# Mutations in a minibinder against a putative bacterial transcriptional regulator

Target, a putative transcriptional regulator from bacteria (possibly a single domain): MKSFGDRLREARKAAGLTQEQLGFSLGVTKSSISAWENDRETPSFRLLPMLRVVLKRSLDDLVCGHVPSARLQEASPDYALQARDPHEQALLTRYRNMPARRREAVLELLKPDKG

Starting minibinder, 67 residues: SEAMREFRAMQRVWQEFMVKYERGLLTDEQFERIVRIMLKYVKGGPKSVTEEERRELEELLEEVRRQ

Structure prediction before any mutation:
């Protein structure tokens, strides 16, 4: 199986970018790109949406190493996070309709006790 | 030099767009347009970006700053 670093390197090369050019695009150093591609570090979560757009790759491809089957791709990542019962669906609907400050308060209330 | 100043100015503008996007203040369409222009700059240098493309970035930046 290819590592995250291997998939990142392949995507970067397919986009025609050097490590320095990709770093410039993301606001990080060439050294950070090298560390990611050699599996010594991972990009911060905030950079993943930018990586998707800059490299023209889905996050399923980059992060999960998706199998090239449309059925498996559709079934796997969203399934675990979907609200399944009516109370969960109501919770998500109410949360999505809250102002941002209230959403933050709800997340704080739901934090595990240890943080 | 003038090229060096433009490079640093572009980096600052790019950083501002990235922050705004992380906060959900840019649509995916707006961000994709910005990325396309930035990639031209990165691959071909400052001269690869047309005056019309620079104007588009400036208009998007003004729109985002009003939000």
């Amino acid at each position: 199986m290819k590592s995250f670093g291997d998939r990142l390197r392949e995507a970067r090369k397919a986009a025609g970018l050097t490590q320095e050019q990709l770093g410039f695009s993301l606001g990080v150093t060439k050294s950070s790109i090298s560390a990611w591609e050699n599996d010594r570090e991972t990009p911060s979560f905030r950079l993943l949406p930018m990586l998707r757009v800059v490299l023209k790759r889905s996050l399923d491809d980059l992060v999960c190493g998706h199998v090239p089957s449309a059925r498996l791709q559709e079934a796997s990542p969203d399934y675990a996070l979907q609200a399944r019962d009516p109370h969960e669906q109501a919770l998500l609907t109410r949360y999505r309709n809250m102002p941002a400050r209230r959403r933050e308060a709800v997340l704080e209330l739901l934090k595990p006790d240890k943080g | 030099s003038e090229a060096m100043r433009e490079f640093r100015a572009m980096q600052r503008v790019w950083q501002e767009f990235m922050v705004k996007y992380e906060r959900g203040l840019l649509t995916d369409e707006q961000f994709e347009r910005i990325v396309r222009i930035m990639l031209k700059y990165v691959k071909g240098g400052p001269k690869s970006v047309t005056e019309e493309e620079r104007r588009e970035l400036e208009e998007l930046l003004e729109e985002v700053r009003r939000q």

The site draws on two stretches of the target. One comprises loop residues G16 and L17, helical residues E20, Q21, F24, S25 and L26, and loop residue G27. The other comprises helical residues R46, P49, M50, R52, V53 and V54.

All structures and binding effects here are model predictions, not experimental findings. Each round mutates the best design so far, called the parent, and is judged against it. The first parent is the starting design, which has no reliably predicted binding pose.

## Round 1: M38F/Y41L

For M38F/Y41L, the predicted binding verdict is unfavorable. In binder helix 2, a flexible methionine becomes a rigid aromatic and a tyrosine becomes a smaller aliphatic residue. Neither design docks convincingly, so contacts cannot explain the difference. The starting design remains the parent.

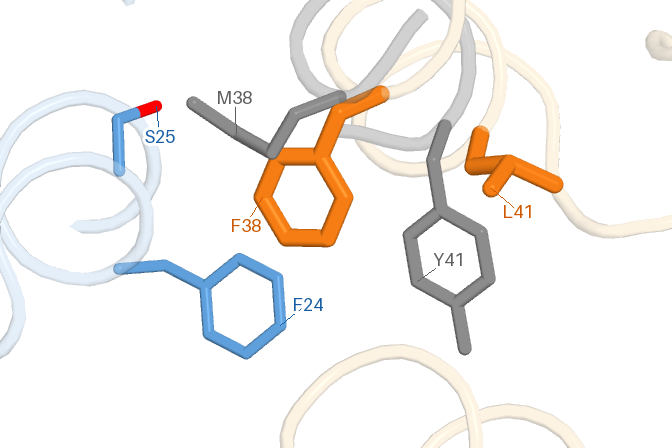
M38F/Y41L near target F24 and S25, with old side chains in gray, new ones in orange and target residues in blue. Each close-up shows one of several predicted models, with close polar atoms joined by dashes; the text counts only contacts that most of the models share.

## Round 2: D28T/Y41K

The modelled interaction between the target and the D28T/Y41K variant suffers. The pair removes a negative charge from helix 2 and puts a positive one in place of an aromatic ring. The pose stays uncertain, and neither mutation is kept.

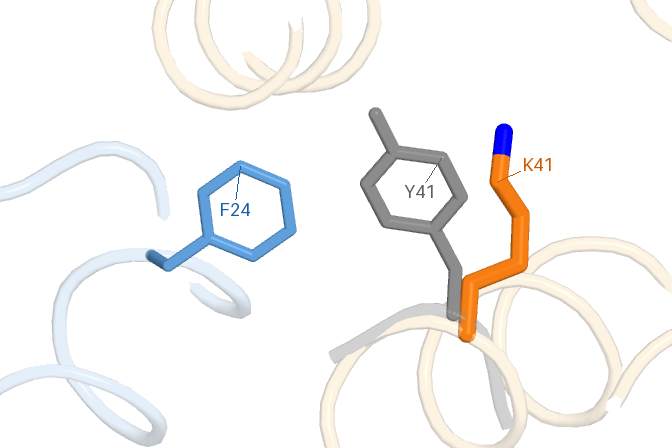
Y41K near target F24.

## Round 3: M18Q/L39H

With M18Q/L39H, the binder is predicted to rank below the parent. A hydrophobic side chain in each of helices 1 and 2 becomes polar. This could reduce the surface available for burial, but there is no dependable pose to check the idea against. Both are discarded.

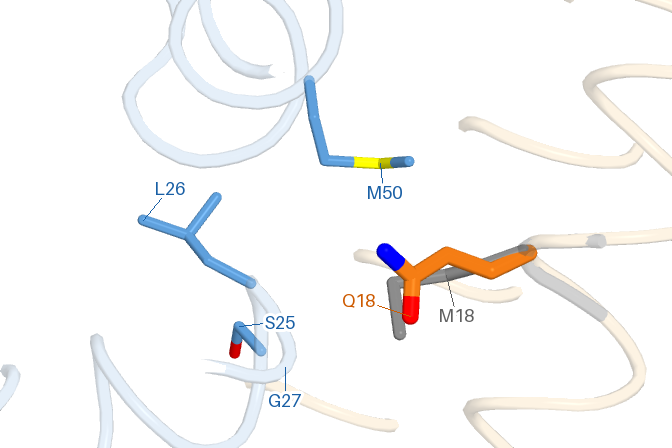
M18Q near target S25, L26, G27 and M50, with the old binder superposed on the new pose.

## Round 4: Y21F/M38F

Predicted binding, given Y21F/M38F, drops. Helix 1 loses a tyrosine hydroxyl, and helix 2 again receives phenylalanine at position 38. The binder still has no settled placement on the target, and the parent is unchanged.

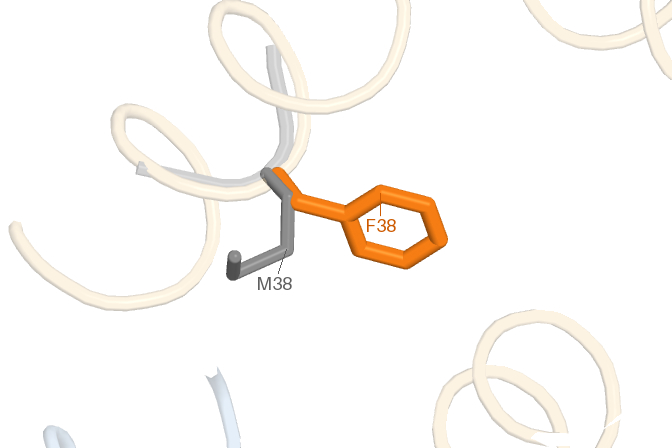
M38F, with the old binder superposed on the new pose and no target residue close enough to draw.

## Round 5: Y21F/V42H

The next pair, Y21F/V42H, hurts predicted binding. The same hydroxyl is removed, while a small hydrophobic residue in helix 2 gives way to a polar ring. With the pose unresolved, the cause is unclear. Neither mutation is retained.

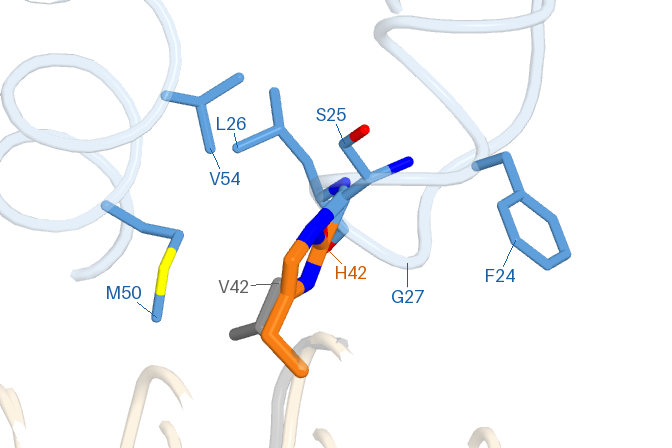
V42H near target F24, S25, L26, G27, M50 and V54, with the old binder superposed on the new pose.

## Round 6: M18E/K43R

For M18E/K43R, the computed binding verdict is unfavorable. M18E places an acid in helix 1, whereas K43R preserves a positive charge in helix 2. No trustworthy interface emerges, so the starting design stays.

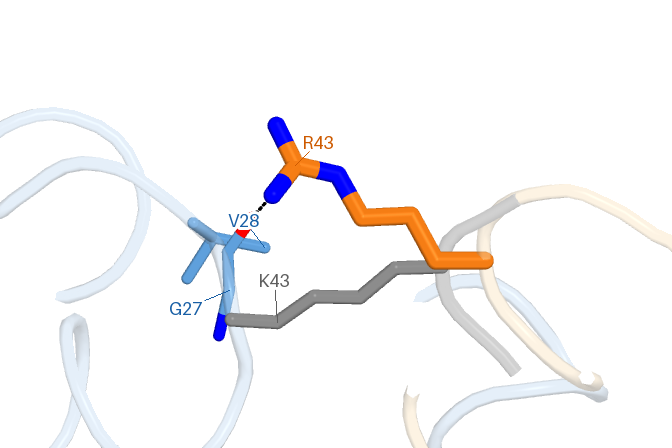
K43R near target G27 and V28, with the old binder superposed on the new pose.

## Round 7: F7Y/W14M/E32A

The predicted interaction between the target and the F7Y/W14M/E32A variant benefits greatly. A well-defined pose appears, in which Y7 and M14 of binder helix 1 both rest against target F24, while A32 in helix 2 only grazes target V53.

Replacing bulky tryptophan with pliable methionine may let helix 1 settle around the target's phenyl ring, and alanine removes a charge beside a hydrophobic residue. The mutations arrive together, so none can be credited alone. The variant becomes the parent.

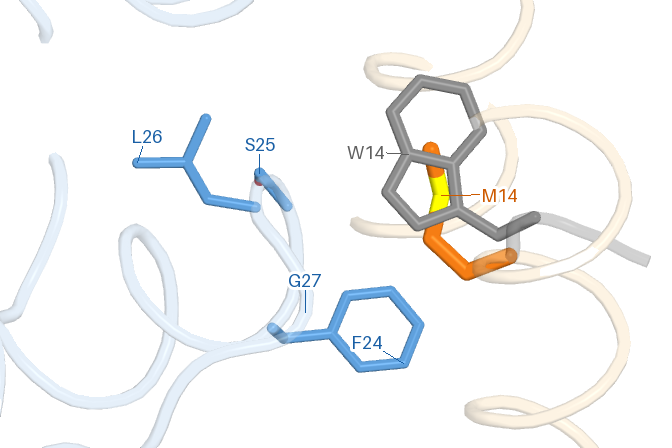
W14M near target F24, S25, L26 and G27.

## Round 8: M4A/V35N

With M4A/V35N, the binder is expected to rank above the parent. Position 4 in helix 1 makes no persistent target contact as either residue. In helix 2, V35 lies against target V54, whereas N35 hydrogen-bonds to target S25. Binder M14 also gains contact with S25.

An amide is a natural partner for serine and may help fix the helices in position, although an indirect contribution from M4A cannot be excluded. Both mutations are carried forward.

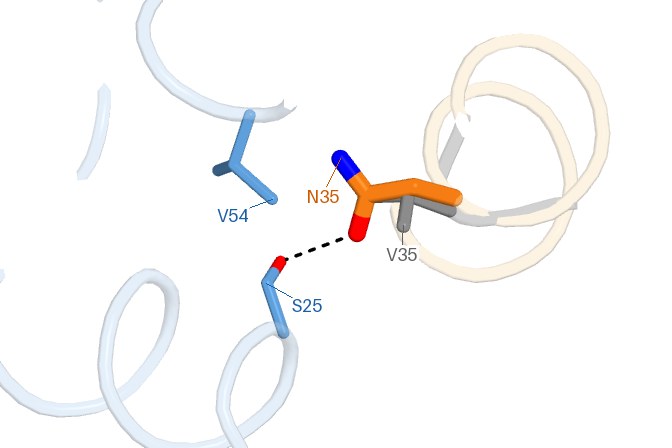
V35N near target S25 and V54.

## Round 9: M18K/A32P

Modelled binding, given M18K/A32P, drops sharply. In helix 1, M18 spans target S25, L26, G27 and M50, while K18 keeps only L26 and M50. P32 sits more firmly against target V53 than alanine does. Binder F31 shifts from target V53 to V54, and binder N35 adds packing against target S25.

Lysine brings a charge to a hydrophobic patch, and proline lacks the backbone NH that helical hydrogen bonding uses. Either could account for the decline, and both are rejected.

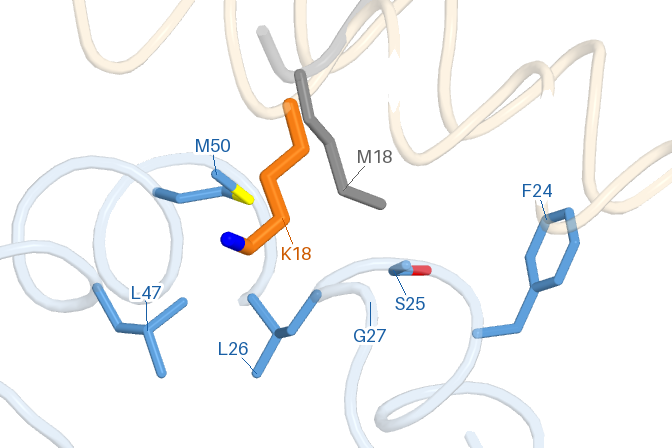
M18K near target F24, S25, L26, G27, L47 and M50.

## Round 10: M10L/M18I

The next pair, M10L/M18I, helps predicted binding. Both positions lie in helix 1. L10 contacts target F24 just as M10 does, and I18 keeps target L26 and M50 while giving up the methionine's contacts with S25 and G27.

K18 loses those same contacts, so their loss alone is unlikely to explain round 9. Branched hydrophobic side chains may suit this nonpolar surface while surrendering less flexibility than methionine on binding. Their separate contributions are unknown, and both enter the new parent.

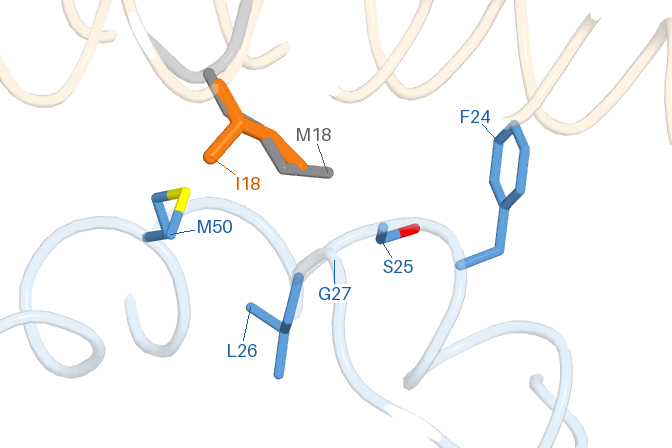
M18I near target F24, S25, L26, G27 and M50.

## Round 11: Q11M/M14L

For Q11M/M14L, the predicted binding verdict is strongly unfavorable. In helix 1, position 11 still meets target F24, and position 14 still meets F24 and S25. Binder N35 even gains packing against target S25 and a hydrogen bond to its backbone.

These contacts do not explain the result. Leucine may fit less well than unbranched methionine, or the polar end of Q11 may matter. The parent is retained.

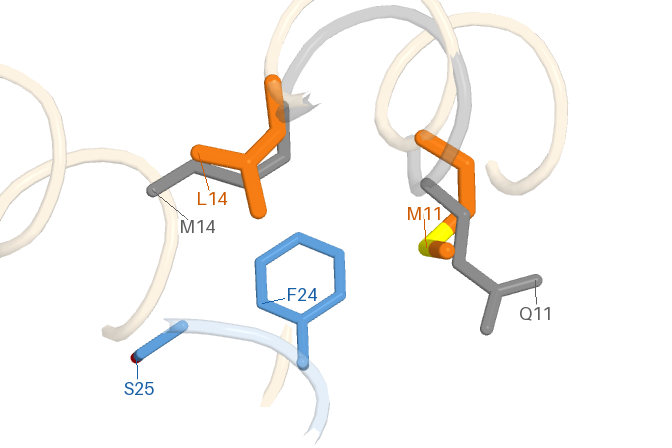
Q11M/M14L near target F24 and S25.

## Round 12: Y7H/M14Y/N35F

The computed interaction between the target and the Y7H/M14Y/N35F variant suffers badly. H7 fails to hold the tyrosine's contact with target F24, and binder L10 loses that ring too. Y14 keeps target F24 and S25 and adds a hydrogen bond to the S25 backbone. F35 trades the asparagine's hydrogen bond to S25 for packing against target L17, S25 and V54.

The added aromatic bulk may displace the start of helix 1 from F24, at a cost the new contacts do not repay. None of the mutations is kept.

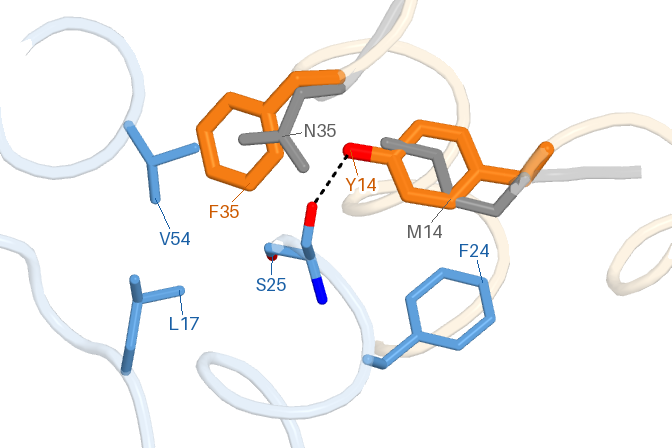
M14Y/N35F near target L17, F24, S25 and V54.

## Round 13: D28E/K43L

With D28E/K43L, the binder is predicted to rank below the parent. In helix 2, E28 preserves the aspartate's salt bridge to target R52 and its contact with V53. L43, like the lysine, lies against target Q21.

The unchanged partners leave the decline unexplained. A longer acid may be harder to immobilize, or leucine may be less suitable beside a polar glutamine. The parent stands.

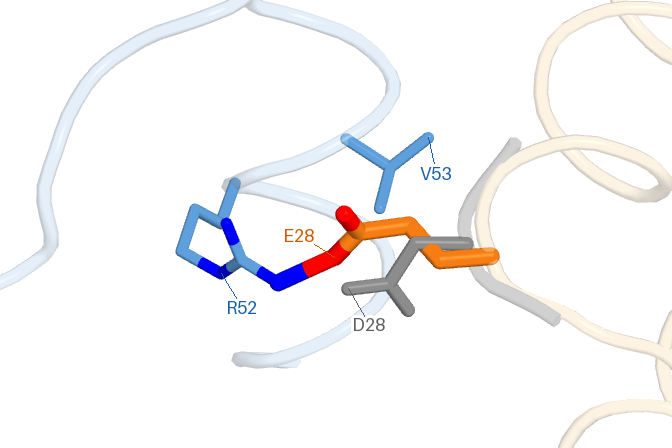
D28E near target R52 and V53.

## Round 14: D28E/F31W/N35I

Expected binding, given D28E/F31W/N35I, drops steeply. All three positions are in helix 2. E28 again keeps its target partners R52 and V53, and W31 covers target M50 and V53 as phenylalanine does. I35 touches target S25 and V54 but cannot make the side-chain hydrogen bond.

As in round 12, a hydrophobic residue at 35 accompanies a large decline, consistent with S25 preferring a polar partner. Crowding by tryptophan is also possible. The variant is set aside.

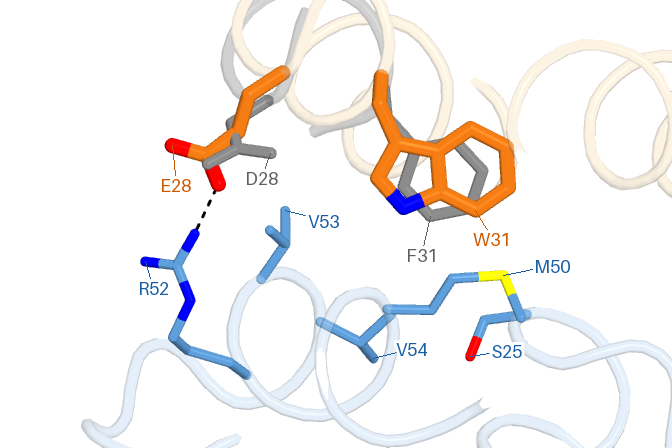
D28E/F31W near target S25, M50, R52, V53 and V54.

## Round 15: Q11I/D28Q/K43S

The next set, Q11I/D28Q/K43S, severely hurts predicted binding. Q28 still touches target V53, but its link to R52 changes from a salt bridge to a neutral hydrogen bond. S43 hydrogen-bonds to target Q21 in place of the lysine's packing. I11 stays on target F24, yet binder Y7 and L10 leave it, with Y7 now hydrogen-bonding to target E20. Binder Y21 also loses target P49.

The new hydrogen bonds apparently cannot offset the lost charge pairing and hydrophobic cover. The parent is unchanged.

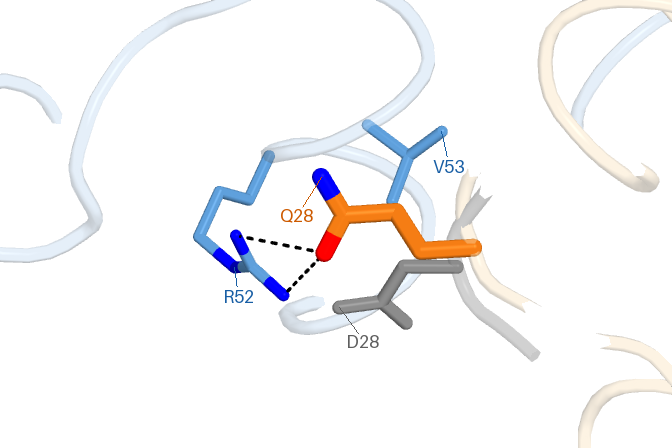
D28Q near target R52 and V53.

## Round 16: F31V/M38L/L39V

For F31V/M38L/L39V, the modelled binding verdict is strongly unfavorable. In the parent's helix 2, F31 covers target M50 and V53, M38 meets target F24, and L39 meets target Q21. The variant no longer docks reliably.

The replacements are hydrophobic but shorter, and valine favors helices less than the residues it replaces. Lost reach or a less stable helix could be responsible. All are discarded.

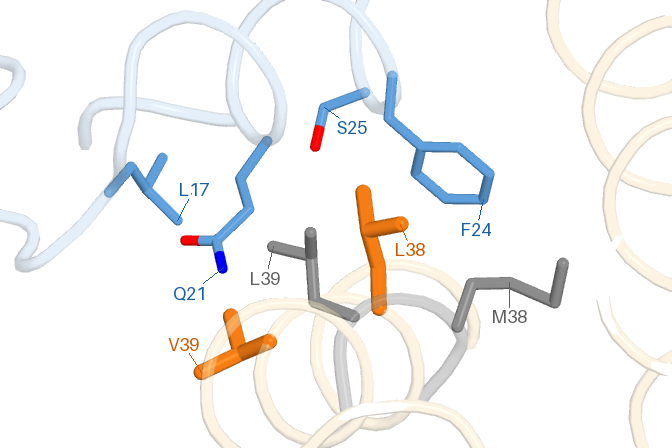
M38L/L39V near target L17, Q21, F24 and S25, with the variant superposed on the parent's pose.

## Round 17: M14Q/I18L/Y21Q

The predicted interaction between the target and the M14Q/I18L/Y21Q variant suffers markedly. In helix 1, Q14 keeps target F24 but exchanges packing against S25 for a hydrogen bond to its backbone. L18 has the same target partners as isoleucine, L26 and M50. Glutamine at binder position 21 retains target M50 but loses the tyrosine's contact with P49.

Aromatic rings stack well against proline, and polar amides are costly to bury, so the glutamines plausibly weaken hydrophobic packing. The parent is kept.

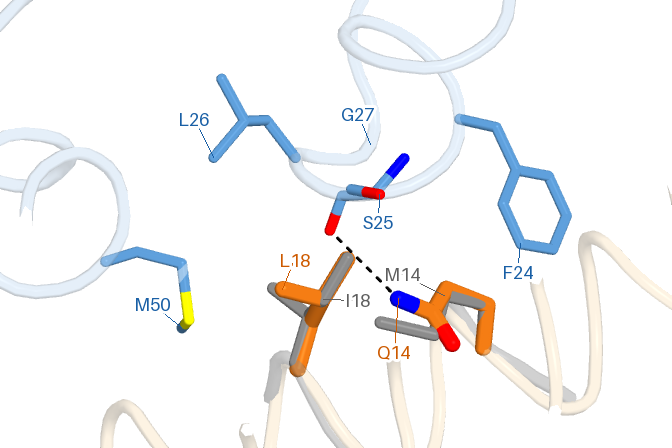
M14Q/I18L near target F24, S25, L26, G27 and M50.

## Round 18: Q11Y/M14F/D28V

With Q11Y/M14F/D28V, the binder is expected to rank far below the parent. Aromatic rings replace the flexible Q11 and M14 beside target F24, and valine removes the acid that pairs with target R52. The pose becomes uncertain, so new contacts cannot be assigned. Crowding, the missing charge or both may contribute, and the variant is rejected.

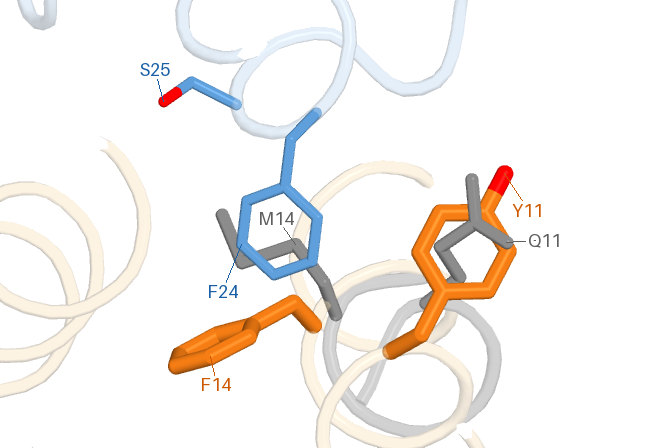
Q11Y/M14F near target F24 and S25, with the variant superposed on the parent's pose.

## The resulting design

The best design is the round 10 variant, carrying M4A/F7Y/M10L/W14M/M18I/E32A/V35N. It is predicted to bind far better than the starting design, with a confidently modelled interface.

Final sequence: SEAAREYRALQRVMQEFIVKYERGLLTDEQFARINRIMLKYVKGGPKSVTEEERRELEELLEEVRRQ

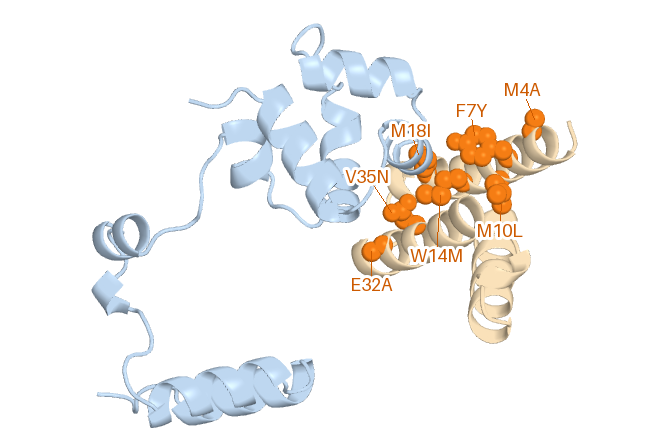
The whole final complex, with the target in pale blue, the binder in pale orange and side chains that differ from the start as orange spheres.

## What the target wants from a binder

The predictions favor a largely hydrophobic face spread across binder helices 1 and 2. Because mutations are always tested in combination, the preferences at individual positions are inferences.

Target F24 is the main hub, surrounded by binder Y7, L10, Q11, M14, M38 and V42. Flexible, hydrophobic methionine is favored at position 14, where every variant that replaces it fares much worse. A second patch, target L26, P49, M50 and V53, is covered by binder I18, Y21 and F31, with binder E22 also touching M50. Here the predictions favor an uncharged aliphatic residue at 18 and aromatic rings at 21 and 31.

Polar partners complete the interface: a short acid at binder position 28 for target R52, and asparagine at 35 for target S25. Binder L39 and K43 lie against target Q21 and are best retained.

The predictions argue against extra aromatic bulk at 11 and 14, a charge at 18, proline at 32, hydrophobic residues at 35, loss of the acid at 28, and shortening 31, 38 and 39 together. They also disfavor designs that gain hydrogen bonds while giving up hydrophobic cover of target F24 or P49.